Our starting design was a nanobody of 113 residues, and its target was a DUF4879 domain-containing protein from Pseudoalteromonas. Every structure and every change in binding described here was predicted, and none was measured.

The target sequence: MVRSQQGGDQTILAGDFSTGSTNHGGSYLFVYAWQVGYGNPNNATMNGLSKSAALREARCGSNLHRCQAGETVTGWLYGWDFTGQSAGQVKASANSVASPFGYWSDSLYIN

The starting nanobody: DVQLQASGGGSVQAGGSLRLSCVASQNIDNFLSVGWYRQVPGSQRERVALIFDDRTDYAGSVEGRFTISRDNAKNSIYLQMNNLKPEDSAVYYCRAGDRPTYWGQGTQVTVSS

A model of the two together, with the target as the first chain:
Amino acid sequence: MVRSQQGGDQTILAGDFSTGSTNHGGSYLFVYAWQVGYGNPNNATMNGLSKSAALREARCGSNLHRCQAGETVTGWLYGWDFTGQSAGQVKASANSVASPFGYWSDSLYIN
Amino acid sequence: DVQLQASGGGSVQAGGSLRLSCVASQNIDNFLSVGWYRQVPGSQRERVALIFDDRTDYAGSVEGRFTISRDNAKNSIYLQMNNLKPEDSAVYYCRAGDRPTYWGQGTQVTVSS
């Protein structure tokens, strides 16, 4: 998901490579990713900026909702703050922390 | 299975005020964001006001006139609308969540000149 003052909240579907006709920017810009399974976020990059995740939150259930007490974690929500950027390619990644250990990455062009 | 109940709409003359309320069936801290959107027939829903983290954001057309707030103890989101204009006439929807997004049923606001 991309959230900005100019473009609002935009859900990004699997297979999307850009925000399409929606322009983003303004007084804030956030990029969110949901990871199924266990992992840790790496720095994300946009327009030469490298940012650590501003948000890392455990998620539960098949919909990756916010966990209630006693629920088993099924995934994670990551958020990166790219406020001040308006257009460019975002690259984000995470490492798996469970067997088999792996590396997830994805990119999105933000208009 | 999150329920959002919007209320407080009505008819008012230009320059008047209304306060919208939205009650959630769960703690509103459970959502990445909460906010108000509005829609006129034949148009897409537009963002009016949003709370996420410790930030608030307003559409330019309502900034300085509308104030969004929340009361976590009451699981409620509010929109104070002051100095209403005829162009503010719309169905107002509260919104909560991230994945998925939840919508209230809407409440009609009508501003006559």

Residues are numbered sequentially along each chain, not by an antibody convention. All three of the nanobody's binding loops met the target. In CDR1, Asp29 made a backbone hydrogen bond to target Arg66, Leu32 rested against target Tyr32 and Leu77, and Ser33 hydrogen-bonded to target Arg3. In CDR2, Phe52, Arg55 and Asp57 gathered around target Tyr28 and Phe30.

In CDR3, Asp98 and Arg99 lay against target Trp34, and Asp98 formed a salt bridge with target Arg59. Binder Arg95 paired with target Asp9, though it also sat near the like charge of target Arg3. From the framework, Arg47 reached the backbone of target Gln5. This design was our first running best.

## Trial 1: Position 57

We began in CDR2 with Asp57 to Asn, which was predicted to weaken binding. The aspartate had leaned on target Tyr28 and hydrogen-bonded to it. Asparagine offers much the same shape without the charge, but this variant could not be placed reliably on the target, so its contacts gave no explanation. We kept the starting design.

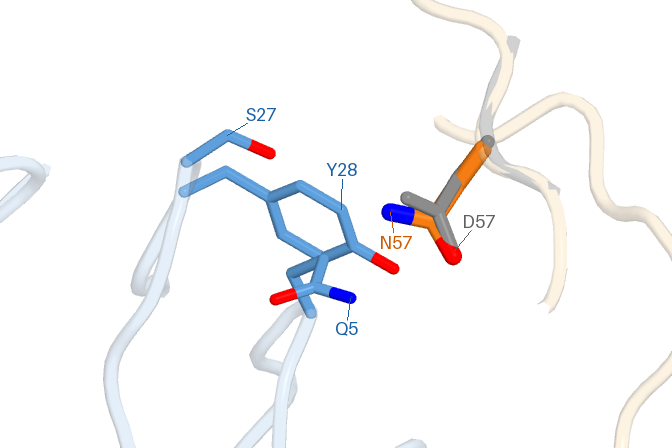
Asp57 to Asn is overlaid on the earlier pose near target Gln5 and Tyr28, with the old side chain gray, the new one orange and target residues blue. Each close-up shows one of several predicted models, with close polar atoms joined by dashes; the description keeps to bonds found in a majority of the models.

## Trial 2: Positions 29 and 55

With Asp29 to Pro in CDR1 and Arg55 to His in CDR2, the modelled interface deteriorated. Binder Asp29 had made the backbone bond to target Arg66, while Arg55 had covered target Phe30 and paired with target Asp81. Proline restricts a backbone, and histidine is shorter than arginine and usually neutral. Either might have mattered, but no dependable pose emerged, and both edits were dropped.

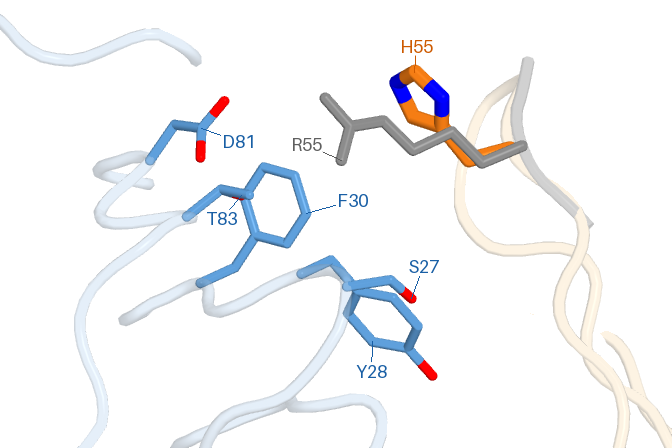
Arg55 to His is superimposed on the earlier pose beside target Tyr28, Phe30 and Asp81.

## Trial 3: Positions 97 and 100

Two edits in CDR3, Gly97 to Leu and Pro100 to Arg, were together predicted to strengthen binding. Neither old residue had kept a consistent contact with the target. Now the leucine settled against target Met1 and Asp9, while the arginine only grazed target Asn63.

The neighbours adjusted too. Binder Ser33 moved its hydrogen bond from target Arg3 to Asp9. Binder Leu32 gained a backbone bond to target Arg3 and traded target Tyr32 for Trp34, and binder Phe52 left target Phe30. Filling the space beside a glycine is a plausible benefit, but removing the proline could also have reshaped the loop, so neither edit alone earned the credit. Both went into the new running best.

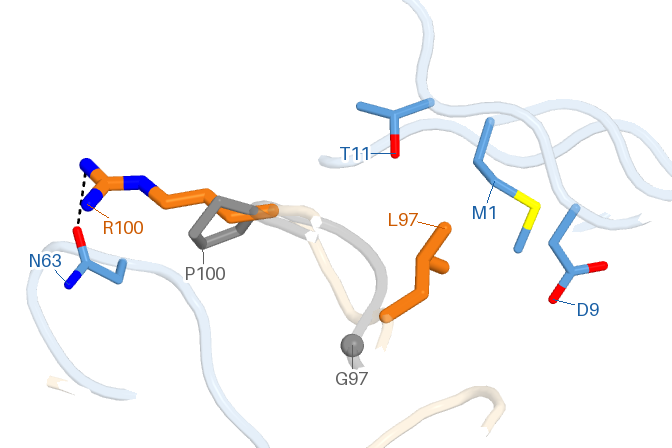
Gly97 to Leu and Pro100 to Arg appear with target Met1, Asp9 and Asn63, with the old binder laid onto the new pose.

## Trial 4: Positions 31 and 98

Next came Phe31 to Tyr in CDR1 and Asp98 to Glu in CDR3, and the modelled interface deteriorated sharply. Either ring at position 31 only brushed target Arg66. The visible difference was at 98, where aspartate had formed the salt bridge with target Arg59 and glutamate merely skimmed target Trp34, Arg59 and His65. That put suspicion on the longer acid, although this trial could not separate the edits. Neither was kept.

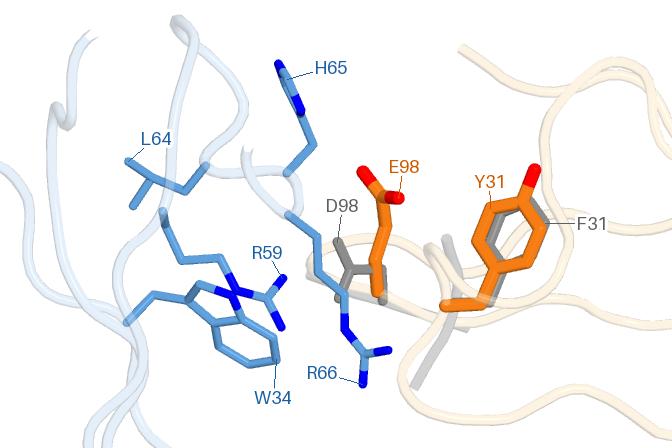
Asp98 to Glu and Phe31 to Tyr are shown with target Trp34, Arg59, His65 and Arg66.

## Trial 5: Positions 32 and 99

Leu32 to Asp in CDR1, together with Arg99 to Phe in CDR3, was predicted to weaken binding. The leucine had sat against a hydrophobic patch of target Met1, Trp34 and Leu77. Aspartate gave that up for salt bridges with target Arg59 and Arg66, and came close to the like charge of target Glu57. Meanwhile, binder Asp98 lost its own bridge to Arg59.

The phenylalanine kept the arginine's packing on target Trp34 and Leu64 and added a backbone hydrogen bond with target Asn63. Further contacts appeared elsewhere, but the gains apparently did not repay the lost packing and displaced salt bridge. The running best stood.

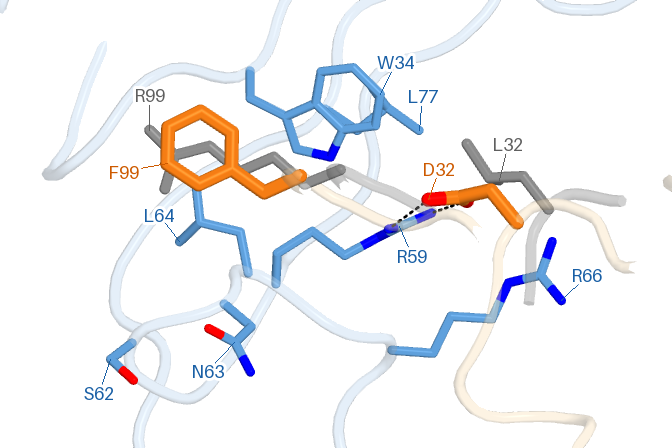
Leu32 to Asp and Arg99 to Phe are drawn among target Trp34, Arg59, Asn63, Leu64, Arg66 and Leu77.

## Trial 6: Positions 29 and 33

When CDR1 received Asp29 to Pro and Ser33 to Pro, predicted binding weakened greatly. The old residues had hydrogen-bonded to target Arg66 and Asp9, respectively. Proline has neither serine's hydroxyl nor a backbone NH, and two prolines could have distorted the loop. With no trustworthy pose, that remained an inference, and the pair was set aside.

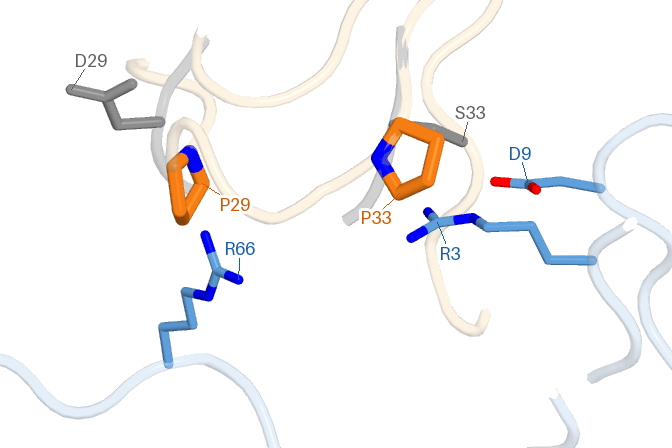
Ser33 to Pro and Asp29 to Pro are overlaid on the earlier pose near target Arg3, Asp9 and Arg66.

## Trial 7: Position 98

Here Asp98 to Glu was made alone, and the modelled interface deteriorated severely. So this edit could do large damage without the tyrosine of trial 4. Yet this time glutamate retained the salt bridge with target Arg59, and the contacts did not explain the loss. Perhaps the extra methylene was hard to accommodate even when the charges met. Aspartate stayed.

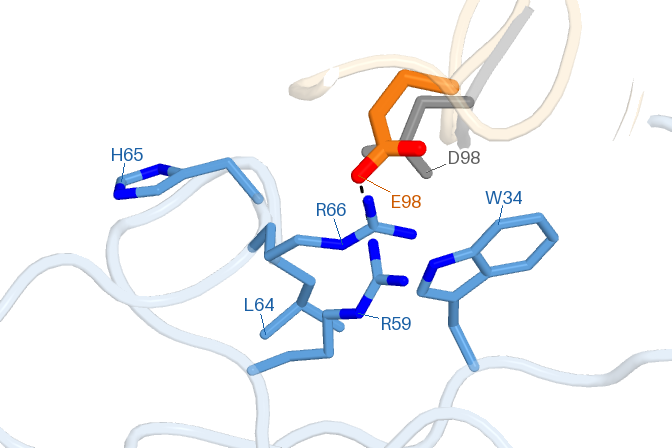
Asp98 to Glu is shown beside target Trp34, Arg59 and His65.

## Trial 8: Position 53

In CDR2, Asp53 to Gln was predicted to weaken binding. The aspartate had formed a salt bridge with target Arg3, whereas the neutral glutamine made only glancing contact with target Tyr32. Binder Arg95 also lost its hydrogen bond to the backbone of target Asp9. A negative charge seemed useful beside that target arginine, and the edit was not carried forward.

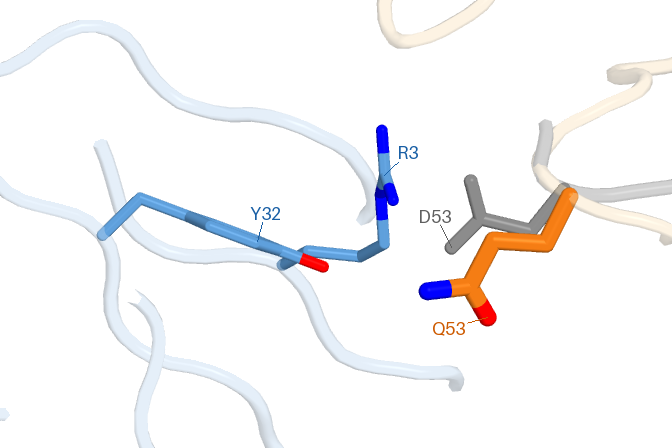
Asp53 to Gln appears with target Arg3 and Tyr32.

## Trial 9: Position 32

With Leu32 to Phe in CDR1, the modelled interface deteriorated. The ring kept the packing on target Met1 and Leu77, and the backbone bond to target Arg3 survived. However, it lay against target Arg3 and Tyr32 and no longer against Trp34. This suggested that the patch favored leucine's shape as well as its hydrophobicity, and leucine remained.

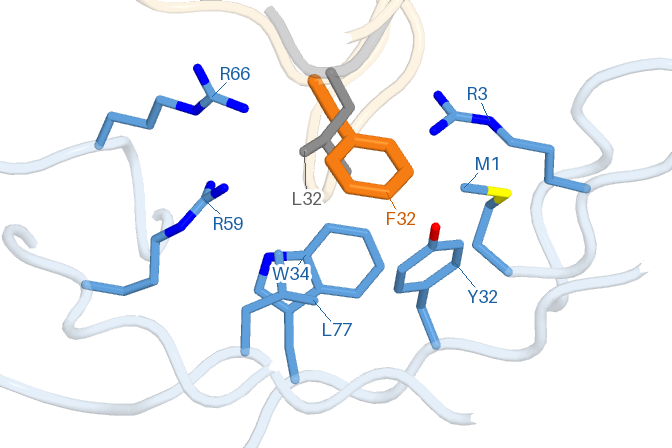
Leu32 to Phe is drawn among target Met1, Arg3, Tyr32, Trp34 and Leu77.

## Trial 10: Positions 53 and 99

Asp53 to Phe in CDR2 and Arg99 to Gly in CDR3 were predicted to weaken binding substantially. One edit removed the charge that had paired with target Arg3, and the other removed the side chain that had lain along target Trp34 and Leu64. Both were plausible costs, but the variant's placement was too uncertain to say more. We kept neither.

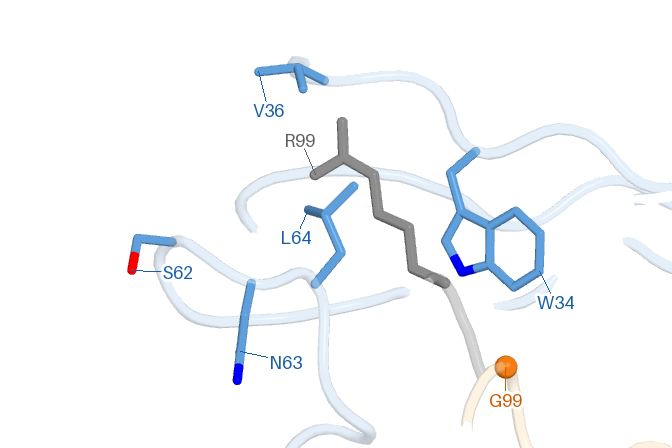
Arg99 to Gly is shown near target Trp34, Asn63 and Leu64.

## Trial 11: Positions 32 and 95

After Leu32 to Ala in CDR1 and Arg95 to Lys in CDR3, the modelled interface deteriorated badly. Alanine was probably too small to span target Met1, Trp34 and Leu77. Lysine kept the charge but might not have reproduced arginine's hydrogen bond to the backbone of target Asp9. There was no reliable pose to check either idea against, and the running best was unchanged.

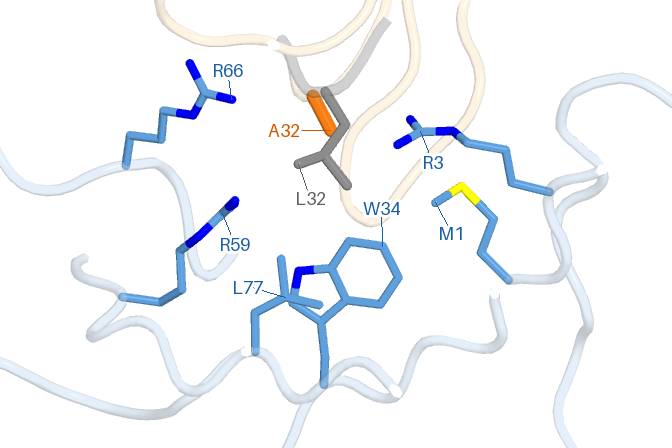
Leu32 to Ala appears beside target Met1, Arg3, Trp34 and Leu77.

## Trial 12: Position 57

Asp57 to Asn came up again, now on the running best from trial 3, and it was predicted to strengthen binding greatly. Asparagine gave up the packing on target Tyr28 but kept the hydrogen bond to it, and added another to the backbone of target Gln5. An amide can donate a hydrogen bond where a carboxylate cannot, which may explain the fit. Nearby, binder Arg47 moved its bond from the backbone of target Gln5 to that of Gln6, and binder Leu50 gained packing on target Gly8.

Remember that this same edit had been unfavorable in trial 1. The two backgrounds differed only at binder positions 97 and 100, so the value of an edit in CDR2 depended on CDR3. This variant became the running best.

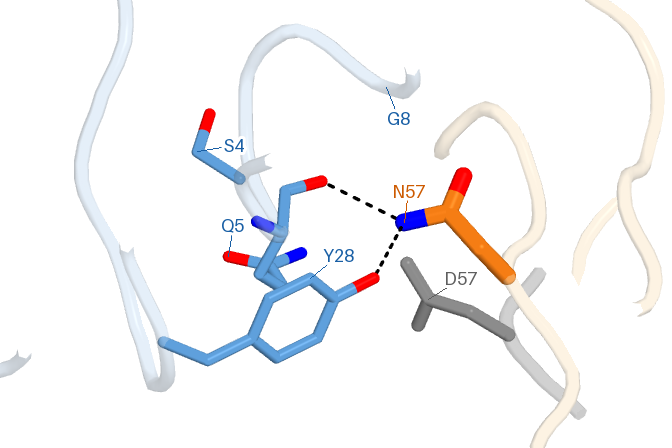
Asp57 to Asn is shown with target Ser4, Gln5, Gly8 and Tyr28.

## Trial 13: Positions 32 and 52

Leu32 to Asp in CDR1 was combined with Phe52 to Glu in CDR2, and predicted binding weakened. As in trial 5, the aspartate exchanged hydrophobic packing for salt bridges with target Arg59 and Arg66, and binder Asp98 lost its bridge. The phenylalanine had rested on target Arg3 and Tyr28. Glutamate still reached both, but it brought a negative charge close to target Asp9.

Binder Asp53 picked up salt bridges too, yet added charge pairs again seemed a poor trade for hydrophobic contact. Both edits were discarded.

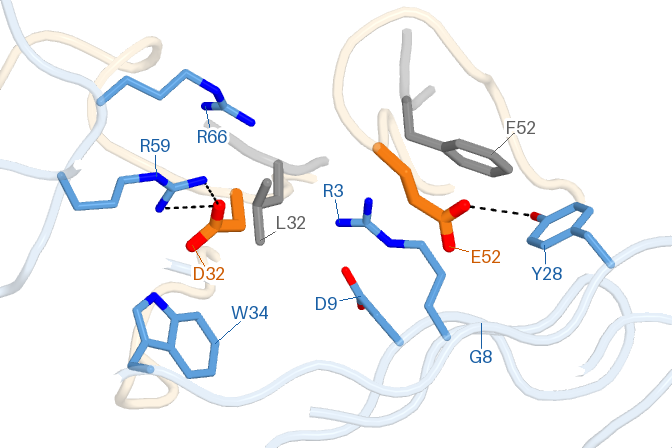
Leu32 to Asp and Phe52 to Glu are drawn with target Arg3, Asp9, Tyr28, Arg59 and Arg66.

## Trial 14: Positions 50 and 97

With Leu50 to Ile in CDR2 and Leu97 to Phe in CDR3, the modelled interface deteriorated sharply, and the nanobody shifted on the target. Position 50 moved from target Gly8 and Asp9 to Asp16, and position 97 from target Met1 to Leu13, Tyr32 and Trp34. New contacts formed, but binder Leu32, Ser33 and Arg47 lost their hydrogen bonds to target Arg3, Asp9 and Gln6. Both edits preserved hydrophobicity, so altered shape at one or both sites was the likely cause. The leucines stayed.

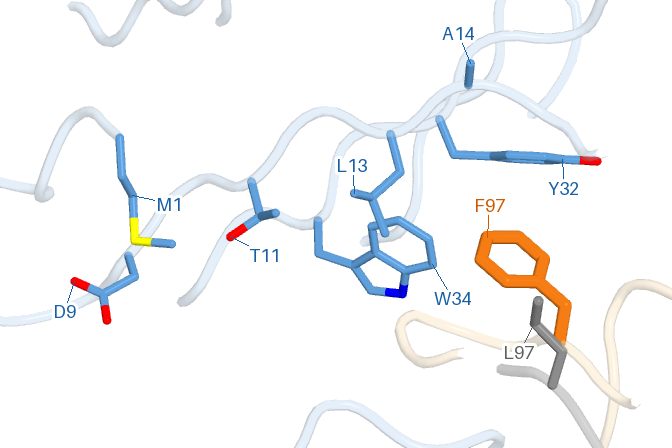
Leu97 to Phe appears among target Met1, Leu13, Tyr32 and Trp34.

## Trial 15: Positions 33 and 50

Ser33 to Ile in CDR1, along with Leu50 to Lys in CDR2, was predicted to weaken binding by a wide margin. Isoleucine lacked the hydroxyl for bonding to target Asp9 and found no lasting partner. Lysine left target Gly8 and Asp9 and scarcely reached Tyr28. The pose moved again, and binder Leu32 and Arg47 lost their hydrogen bonds. Either edit might have loosened the hold on this stretch of the target, and neither was retained.

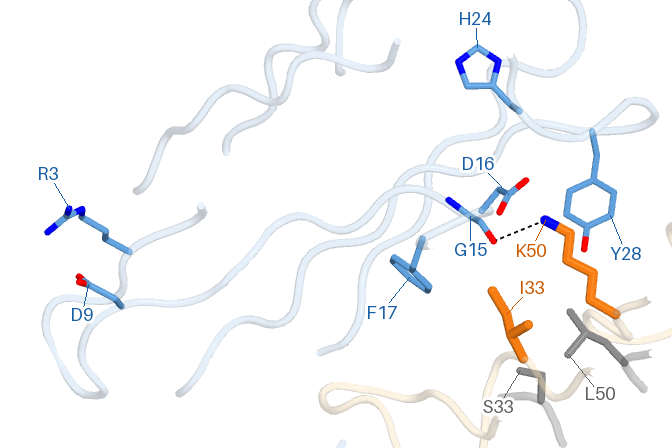
Leu50 to Lys and Ser33 to Ile are shown with target Arg3, Asp9, Asp16 and Tyr28.

## Trial 16: Position 98

In CDR3, Asp98 to Gln made the modelled interface deteriorate severely. The salt bridge with target Arg59 disappeared, and glutamine only brushed target Trp34, Asn63 and His65. Binder Leu97 gained packing on target Asp9, which did not compensate. Since glutamate had also fared poorly, this site appeared to favor aspartate's short reach, probably along with its charge. The running best held.

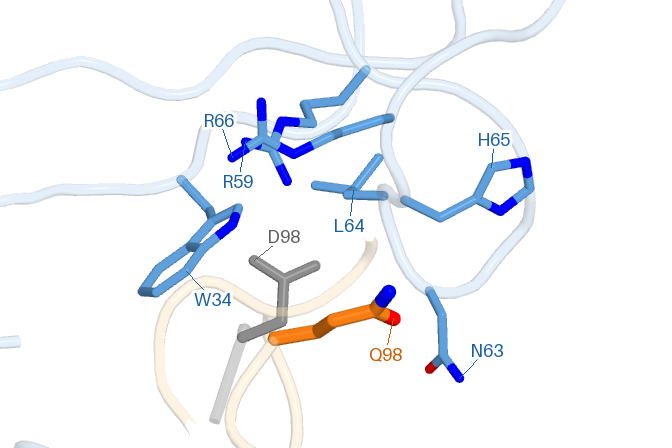
Asp98 to Gln is drawn beside target Trp34, Arg59, Asn63 and His65.

## The design we ended with

The overall best was the design from trial 12, carrying Asp57 to Asn, Gly97 to Leu and Pro100 to Arg. It was predicted to bind far more strongly than the starting design, although confidence in its modelled interface was only moderate.

Its sequence: DVQLQASGGGSVQAGGSLRLSCVASQNIDNFLSVGWYRQVPGSQRERVALIFDDRTNYAGSVEGRFTISRDNAKNSIYLQMNNLKPEDSAVYYCRALDRRTYWGQGTQVTVSS

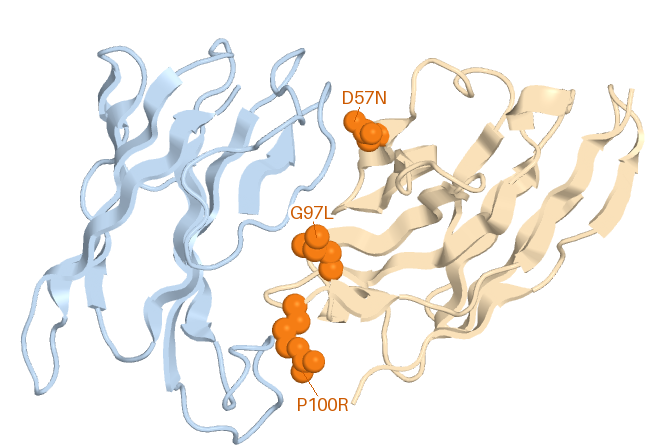
The whole final complex is shown with the target pale blue, the binder pale orange and the side chains that differ from the start as orange spheres.

So what did this target want from a binder? Along the target's first residues, the predictions favored close packing and well-placed hydrogen bonds. Binder Leu50 covered target Gly8 and Asp9, and binder Leu97, which was only ever introduced together with Arg100, met target Met1. Binder Ser33, Arg47 and Arg95 supplied hydrogen bonds. With the edited CDR3 in place, a neutral amide at binder position 57 linked target Gln5 and Tyr28.

Around target Trp34, the predictions favored leucine at binder position 32 and a short acid at 98 to pair with target Arg59. They also preferred aspartate to glutamine at binder position 53, though its salt bridge did not persist in the final model. Binder Phe52 and Arg99 provided packing, but were tested only in paired edits.

The predictions went against lengthening binder Asp98, putting a ring at position 32, and trading hydrophobic packing for extra salt bridges. Less certainly, because the edits came in pairs, they also went against prolines in CDR1 and against reshaping the leucines at 50 and 97. And they favored giving a rejected edit another try once the interface around it had changed.